The binder covers a patch of a bacterial DJ-1/PfpI family protein where strands, loops and helices meet, offering both greasy side chains and exposed backbone. Structures and binding effects here are model predictions, so experiments might show something different.

Target sequence: MQIAVLIFDQVTALEAVVPYEVLSRLPLAQVTFVNERIGQVRCDTGRLALTADAVLDELPHPDVIVVPGGAGRHRHMGNGSVHRWLRSASHTATWVFGVGEGSLILAAAGVLHGRGVATSHDCLREEIERLGALPVQARAHIDGICATAADAASAVDLALEVARRTAGTEATDRIRDQLASLPTVIPAAGDRN

Starting minibinder: QMTPEEIYREAKKMIEDGEEKLDIFRFLHEQAAESDDSGDEEDKEQWQEIYNEIRELYYKKRQ

The two are predicted to dock like this:
């Protein structure tokens, strides 16, 4: 299962990383971070960098597309390579996953046309309507292949629901356990007694 | 537990029967999860190959 995580200059790292941390644990998951260019992009916090391992054209038919937001999203609202890639790649995707203002990038590409989109802020609601989507007053929402979360915190629960629909309850419970059961220096072998 | 050949055959049949994309690939993900529980690394590589073959067959049929 090919998962493309879009990153770009001034991306909000958490909006890319939260879906990644859940979805990468699915059976058969193969995650690639993609951008217009291979190499580092600076996150909107200024000090963290994420690395794109491929350009957009190397993944023309991903099974899952993750679109984060951030201050840099404004560069991808018009007819550019990200916009064209989203329009083309979404035709064969199982999931299109938008987080925060990443839903605006998707909507601008026409991918969310006529779809319900999670919005929890009035400013996003108006822009989502202008772009031809249907704002839903919810933190997270699924409409067909379109999965949208209003923020990174809501993206955890949304990614787990996408995982449940993709691979079933047992695989999702395993992902939940893996995220909760990170190793510690003190053995978890129950010496609390 | 199904063999790799049995799983490929079943998934191919699901494609030919017009089953939904998500249901076909959920079947594959569930089979791969059972193999992952065994911890057999050779089975993981074989599952990726089966997945990729079924994915290519699915797109060929859907054009």
């Amino acid at each position: 299962m090919q998962i493309a995580v879009l990153i770009f200059d001034q991306v909000t790292a958490l909006e890319a990383v939260v879906p990644y941390e859940v979805l990468s644990r699915l059976p058969l998951a193969q995650v690639t971070f993609v951008n217009e260019r291979i190499g580092q992009v600076r996150c909107d916090t200024g000090r963290l960098a994420l690395t794109a391992d491929a350009v957009l054209d190397e993944l023309p038919h991903p099974d899952v597309i993750v679109v984060p937001g951030g201050a840099g999203r404004h560069r991808h609202m018009g007819n550019g390579s990200v916009h064209r890639w989203l329009r083309s790649a979404s035709h064969t995707a199982t999931w299109v996953f938008g987080v925060g203002e990443g839903s605006l990038i998707l909507a601008a590409a026409g991918v969310l046309h006529g779809r319900g989109v999670a919005t929890s802020h009035d400013c996003l609601r108006e822009e989502i309507e202008r772009l031809g989507a249907l704002p839903v007053q919810a933190r997270a929402h699924i409409d067909g292949i379109c999965a949208t979360a209003a923020d990174a915190a809501s993206a955890v629960d949304l990614a787990l629901e996408v995982a449940r629909r993709t691979a079933g309850t047992e695989a999702t419970d395993r992902i939940r356990d893996q995220l909760a059961s990170l190793p510690t220096v003190i053995p978890a072998a129950g010496d609390r007694n | 537990q199904m063999t790799p050949e049995e799983i490929y055959r079943e998934a191919k049949k699901m494609i030919e029967d017009g089953e939904e994309k998500l249901d076909i690939f959920r079947f594959l993900h569930e089979q791969a999860a059972e193999s992952d529980d065994s911890g057999d690394e050779e089975d993981k590589e074989q599952w990726q190959e089966i997945y990729n073959e079924i994915r290519e067959l699915y797109y060929k049929k859907r054009q």

The binder engages through its second and third helices. On the second, Lys21 hydrogen-bonds to target Thr92 and Thr94, Leu22 rests against target Trp95 and Arg165, Arg26 bonds to the target's Arg165 backbone, and His29 and Ala32 meet target Leu28. On the third, Gln48 and Tyr51 also flank target Leu28, Arg55 forms a salt bridge with target Asp63, and Tyr59 reaches target Thr92. Each trial mutates the current lead, initially this design, and is compared with it.

Are Q48S, Y51H and Y59L predicted to help or harm binding? Neither, really, so the lead stays. Binder Ser48 gives up target Leu28 but hydrogen-bonds to target Gln30. Binder His51 keeps tyrosine's neighbours, target Met1 and Leu28, and adds a bond to the Met1 backbone. Binder Leu59 loses the hydrogen bond to target Thr92 but picks up target His61. The exchanges seem to cancel.

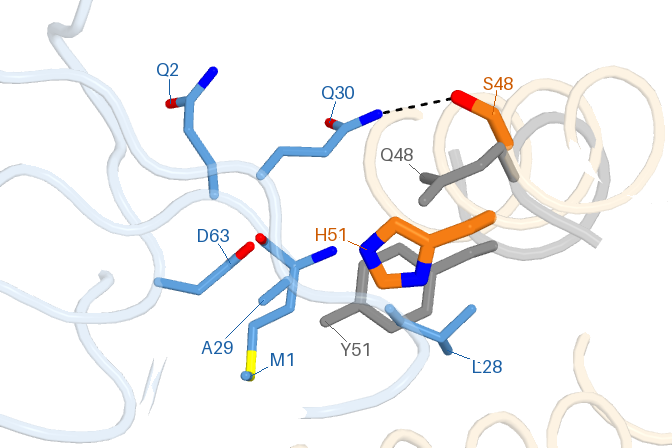
Y51H and Q48S near target Met1, Leu28 and Gln30, with old side chains gray, new ones orange and target residues blue. Dashes in these pictures mark polar contacts in a single prediction; the description keeps to bonds found in a majority of the models.

Do S38F, Y58F and Y59F make the binder bind better? Yes, predicted binding goes up, and all three are kept. Binder Phe59 still lies against target Thr92, without tyrosine's hydrogen bond, which suggests that bond is dispensable. Binder positions 38 and 58 make no lasting contact before or after, so the contacts leave the gain unexplained.

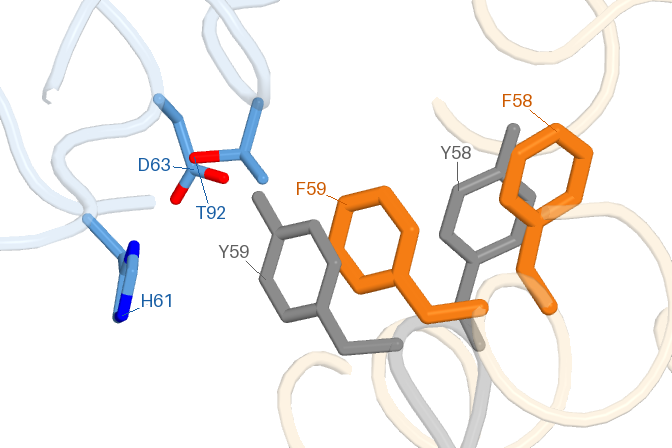
Y59F and Y58F near target His61, Asp63 and Thr92.

Is F25N with E30L and A32F an upgrade? No, it is a large predicted downgrade, with no reliable placement on the target. In the lead, binder Phe25 grazes target Thr166, Glu30 grazes target Ala167 and Gly168, and Ala32 sits against target Leu28. Trading an aromatic ring for a small polar amide may remove hydrophobic support, but no mutation is isolated.

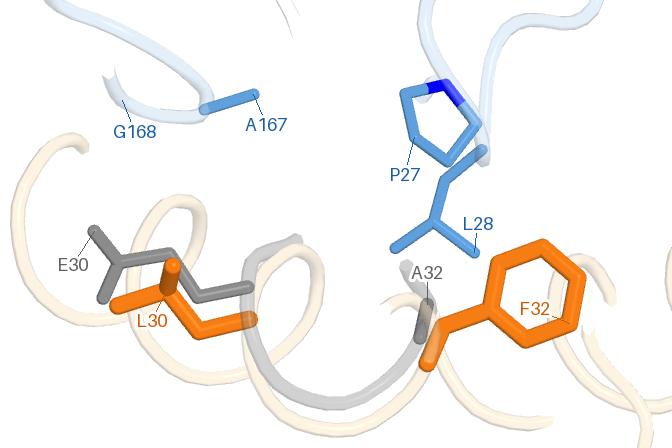
A32F and E30L near target Pro27, Leu28, Ala167 and Gly168.

Would L22T, F38E and Y51E improve, impair or maintain binding? They likely impair it severely, and the model finds no convincing complex. Binder Leu22 normally covers target Trp95 and Tyr51 covers target Met1 and Leu28, while Phe38 is unengaged. A short threonine and a charged glutamate probably make poor covers for those greasy surfaces.

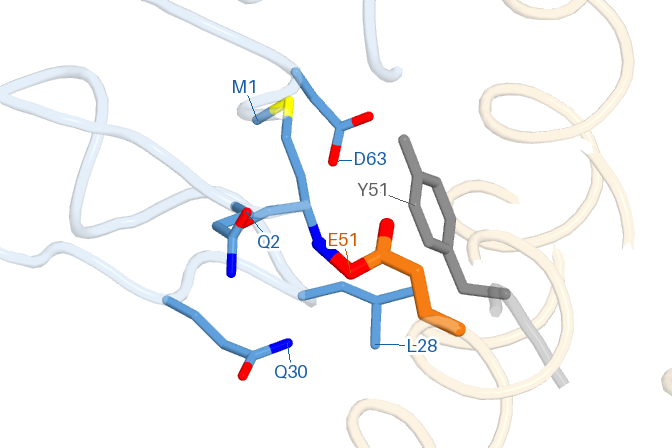
Y51E near target Met1, Leu28 and Asp63.

Is the L22R, F38H, R55Y variant worse than the current lead? Yes, it is predicted to be far worse, with no dependable binding position. Binder Arg22 would bring positive charge beside target Arg165, and binder Tyr55 cannot retain the salt bridge to target Asp63. Either could matter more than the mutation at the binder's unengaged loop position 38.

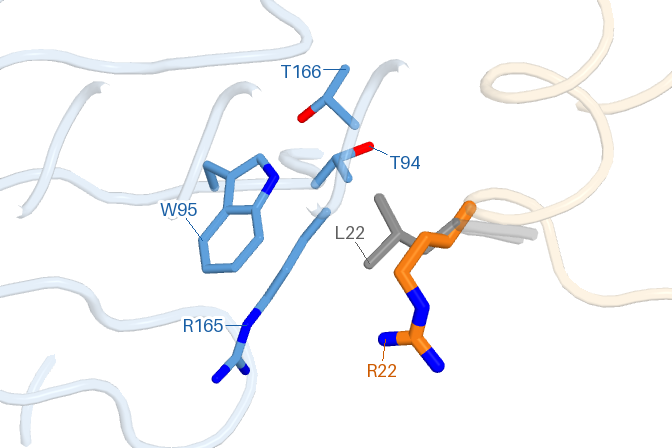
L22R near target Thr94, Trp95, Arg165 and Thr166.

In the model, do R26D, A32L and R55D tighten or loosen the complex? They loosen it greatly, leaving its geometry uncertain. Binder Arg26 had bonded to the target's Arg165 backbone, where a helix ends and exposed carbonyls would tend to repel aspartate. Binder Asp55 would face a like charge in target Asp63. The effect of the binder's larger Leu32 beside target Leu28 cannot be separated from these.

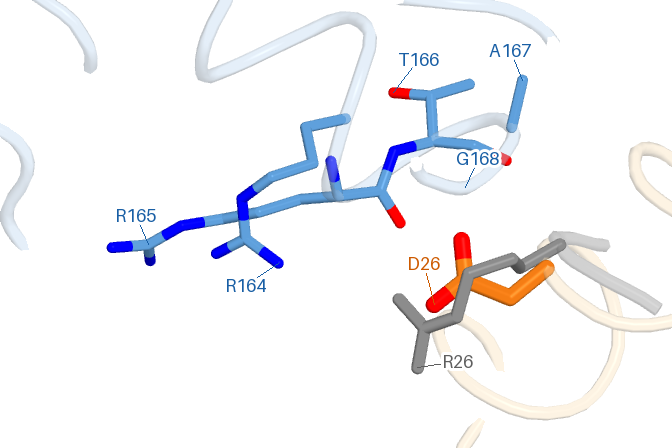
R26D, laid onto the earlier design's pose, near target Arg165, Thr166 and Ala167.

Should H29N, A32P and Q48F help or harm? They are predicted to harm badly, and no trustworthy pose emerges. All three binder positions border target Leu28. Asparagine offers less surface than His29, which also meets target Met1, Pro27 and Ala167. Proline may distort the binder's second helix, and phenylalanine cannot make Gln48's hydrogen bond to the target backbone.

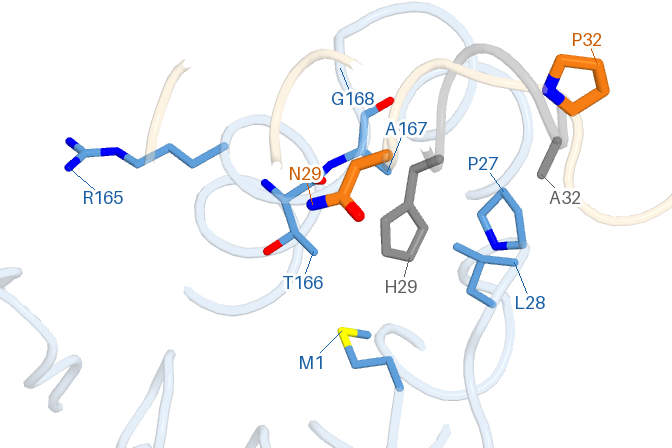
H29N and A32P, laid onto the earlier design's pose, near target Met1, Pro27 and Leu28.

Does binding get better with W47M, R55K and Q63A? Yes, predicted binding rises, and this becomes the lead. Binder Lys55 preserves both the salt bridge to target Asp63 and the bond to the target's His61 backbone, so either positive side chain seems to serve. Binder Met47 only brushes target Leu28, as tryptophan did, and binder Ala63 drops a faint touch on target Thr92. These small shifts do not clearly explain the gain.

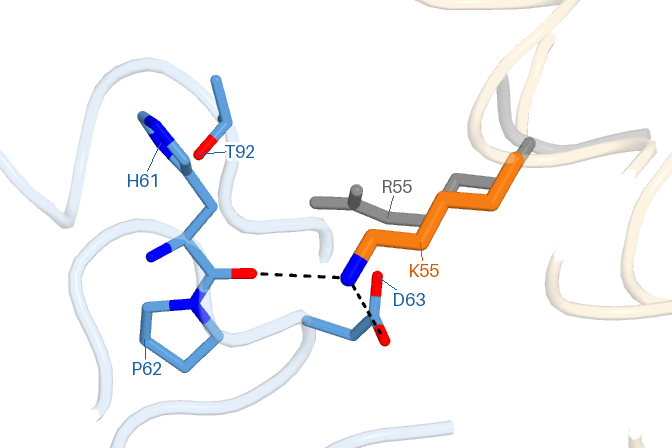
R55K near target His61, Pro62, Asp63 and Thr92.

Do R26D, D37E and Y51V amount to an upgrade? No, the prediction is a steep downgrade without a credible complex. Aspartate at binder position 26 again accompanies a collapse, this time with the charge at 55 intact. However, binder Val51 may also be too short for target Met1 and Leu28, and lengthening binder Asp37 could disturb its salt bridge to target Arg174.

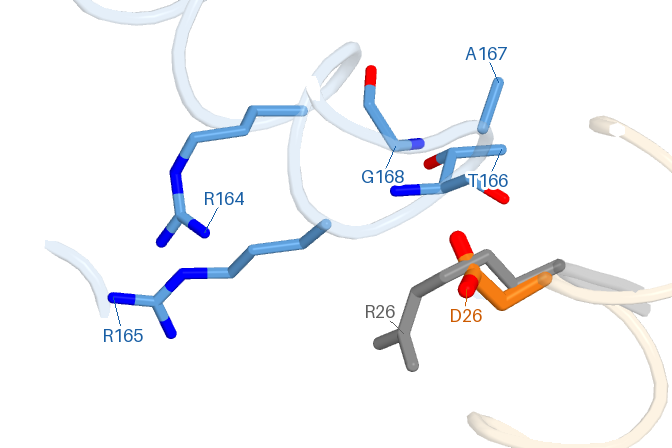
R26D, laid onto the earlier design's pose, near target Arg164 through Gly168.

What is the expected effect of G39N, Y51M and K55R? They likely improve binding, and all are carried forward. Binder Met51 covers target Met1 and Leu28 as tyrosine did, so a ring appears unnecessary. Binder Arg55 keeps lysine's partners and adds a hydrogen bond to target Gln2, while binder Lys21 gains a salt bridge to target Asp63. Binder Asn39 stays off the target. The richer polar network plausibly contributes.

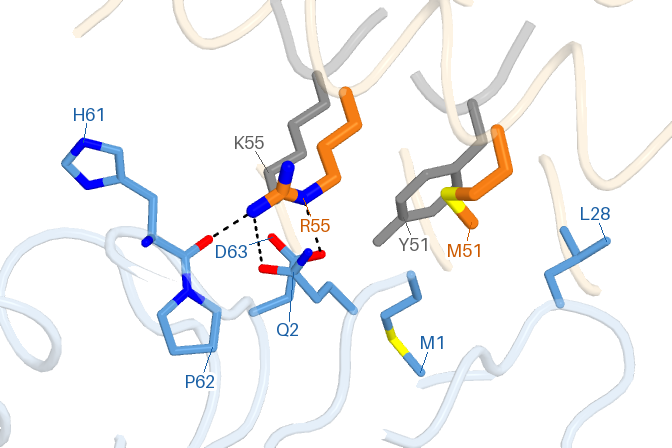
K55R and Y51M near target Met1, Gln2, Leu28 and Asp63.

Does the F25L, E30S, F38M variant fall behind the current lead? Yes, its predicted binding is much worse. Binder Phe25 by now lies against target Met1 and Asp63; leucine keeps Met1 but exchanges Asp63 for target Thr94. Binder Ser30 loses a slight contact with target Ala167, and Met38 abandons target Arg174, which Phe38 has come to touch. Binder Arg55 also loses its bond to target Gln2, suggesting a poorer fit overall.

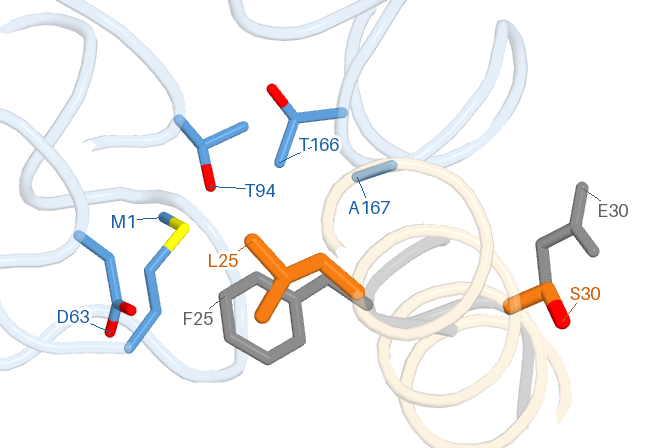
F25L and E30S near target Met1, Asp63, Thr94 and Ala167.

Do F38M, Q48E and F59Y tighten or loosen the modelled complex? They loosen it markedly. Binder Met38 again lets go of target Arg174, and binder Glu48 only skims target Leu28, where glutamine met both Leu28 and Gln30. Binder Tyr59 adds a hydrogen bond to target Asp63, but that evidently cannot rescue the combination.

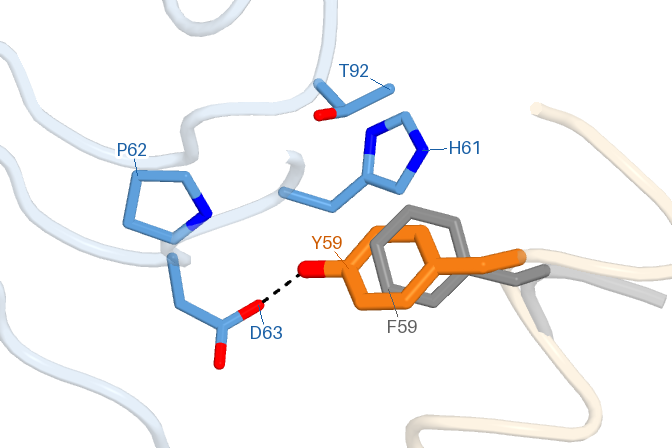
F59Y near target His61, Asp63 and Thr92.

Are F25S, L28M and Q48F a help or a hindrance? They are predicted to do serious harm. Binder Ser25 hardly reaches target Met1 and loses target Asp63. Binder Phe48 retains target Leu28 and Gln30, and the binder's own residue 28 remains marginal. Losing the ring at 25 is the leading suspect, although Q48F has also appeared in an earlier setback.

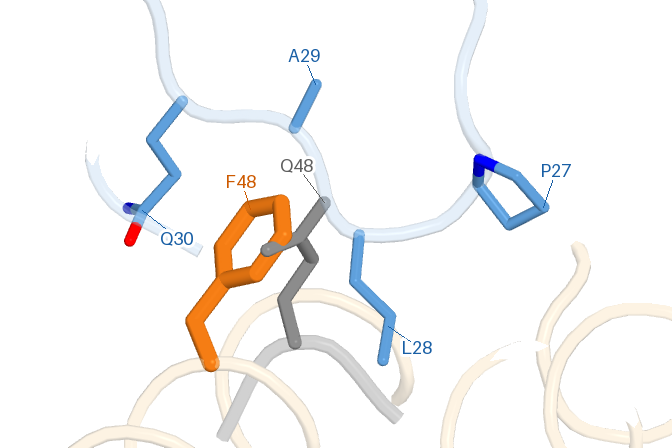
Q48F near target Pro27, Leu28, Ala29 and Gln30.

Do R26Q, H29Y and Q48E give better binding? Yes, predicted binding increases, and the lead takes all three. Binder Gln26 keeps the bond to the target's Arg165 backbone, so a neutral donor seems sufficient. It releases target Thr166 and Ala167, which binder Tyr29 now covers while bonding to the target's Pro27 backbone, though Tyr29 gives up target Met1. Binder Glu48 contacts only target Leu28, so Q48E is tolerable in this company. Elsewhere, binder Glu56 gains a hydrogen bond to target His61.

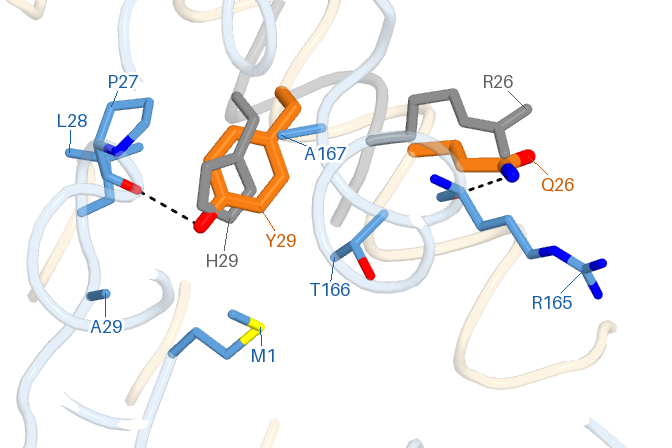
H29Y and R26Q near target Pro27, Leu28, Arg165, Thr166 and Ala167.

Is A32G with F38I and F58Y a step up? No, it is a large step down in the prediction, with no well-defined complex. Binder Phe38 now lies against target Pro27 and Leu28, and Phe58 against target Thr92, so both mutations alter working contacts. Binder Ala32 only grazes target Leu28, but glycine could destabilize its helix.

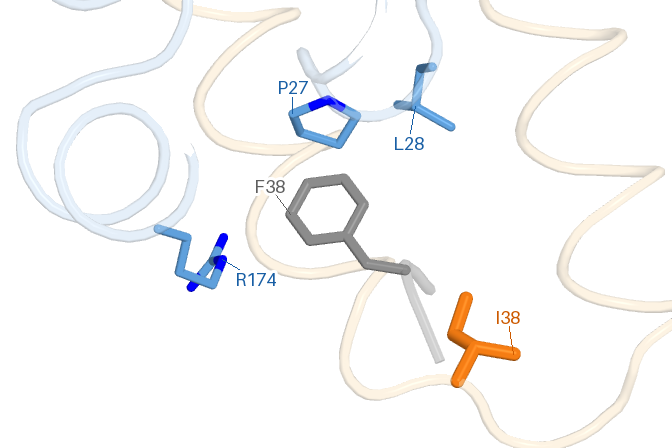
F38I, laid onto the earlier design's pose, near target Pro27, Leu28 and Arg174.

Will A32F, S35L and D43V improve, impair or maintain binding? They likely improve it, and they join the lead. Binder Phe32 spreads over target Pro27 and Leu28, nonpolar residues well suited to a ring, while binder positions 35 and 43 remain clear of the target. This makes Phe32 a plausible contributor, and suggests that its earlier setback reflected the accompanying mutations or a different context.

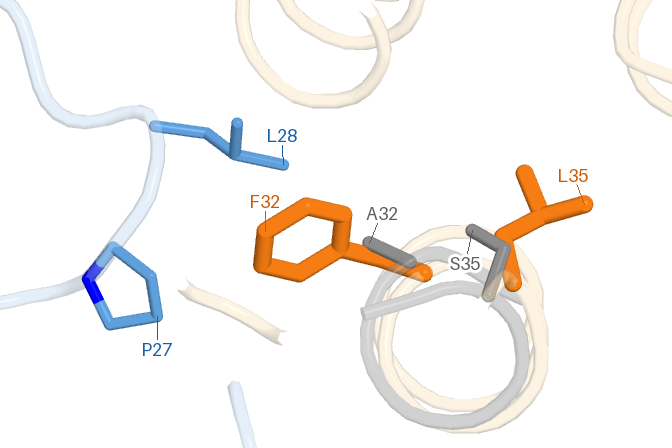
A32F and S35L near target Pro27 and Leu28.

Is the E19K, E53Q, R62N variant worse than the current lead? No, it is predicted to be about equivalent, and the lead stands. None of these binder positions held a steady contact, and afterwards only Asn62 brushes target Thr92. Charge seems to matter little at these peripheral sites.

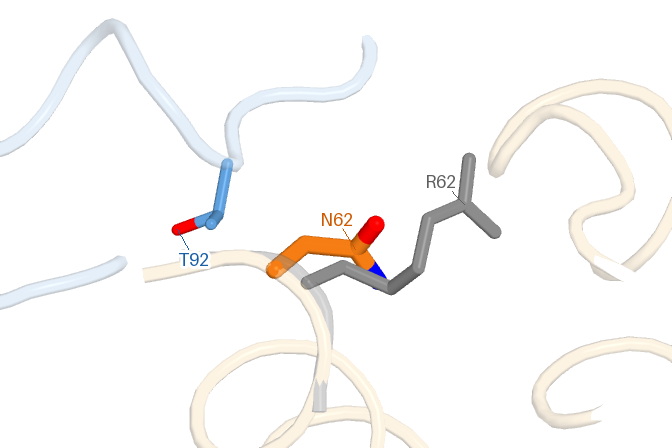
R62N near target Thr92.

The best design overall is therefore the lead that gained A32F, S35L and D43V. It is predicted to bind far better than the starting design, with a confidently modelled interface.

Final sequence: QMTPEEIYREAKKMIEDGEEKLDIFQFLYEQFAELDDFNDEEVKEQMEEIMNEIRELFFKKRA

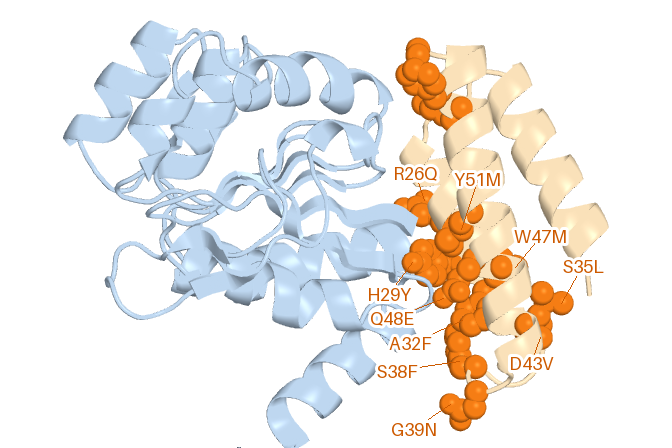
The final complex, with the target pale blue, the binder pale orange and side chains that differ from the start as orange spheres.

The predictions favor hydrophobic cover over target Met1, Pro27 and Leu28, supplied by binder Phe25, Tyr29, Phe32, Met47 and Met51, with binder Leu22 against target Trp95. They favor positive side chains at binder positions 21 and 55 facing target Asp63, and a long hydrogen-bond donor, glutamine or arginine, at 26 for the target's Arg165 backbone. At the edge, binder Phe58 meets target Thr92, while Glu56 and Phe59 meet target His61.

Because the mutations come in groups, the cautions are inferences. The predictions disfavor aspartate at binder position 26, losing the positive charge at 55, shrinking Phe25, short or charged replacements at 22 and 51, and proline or glycine at 32. Binder Phe38 also seems worth keeping: it has no steady final contact, yet every variant that replaces it fares much worse.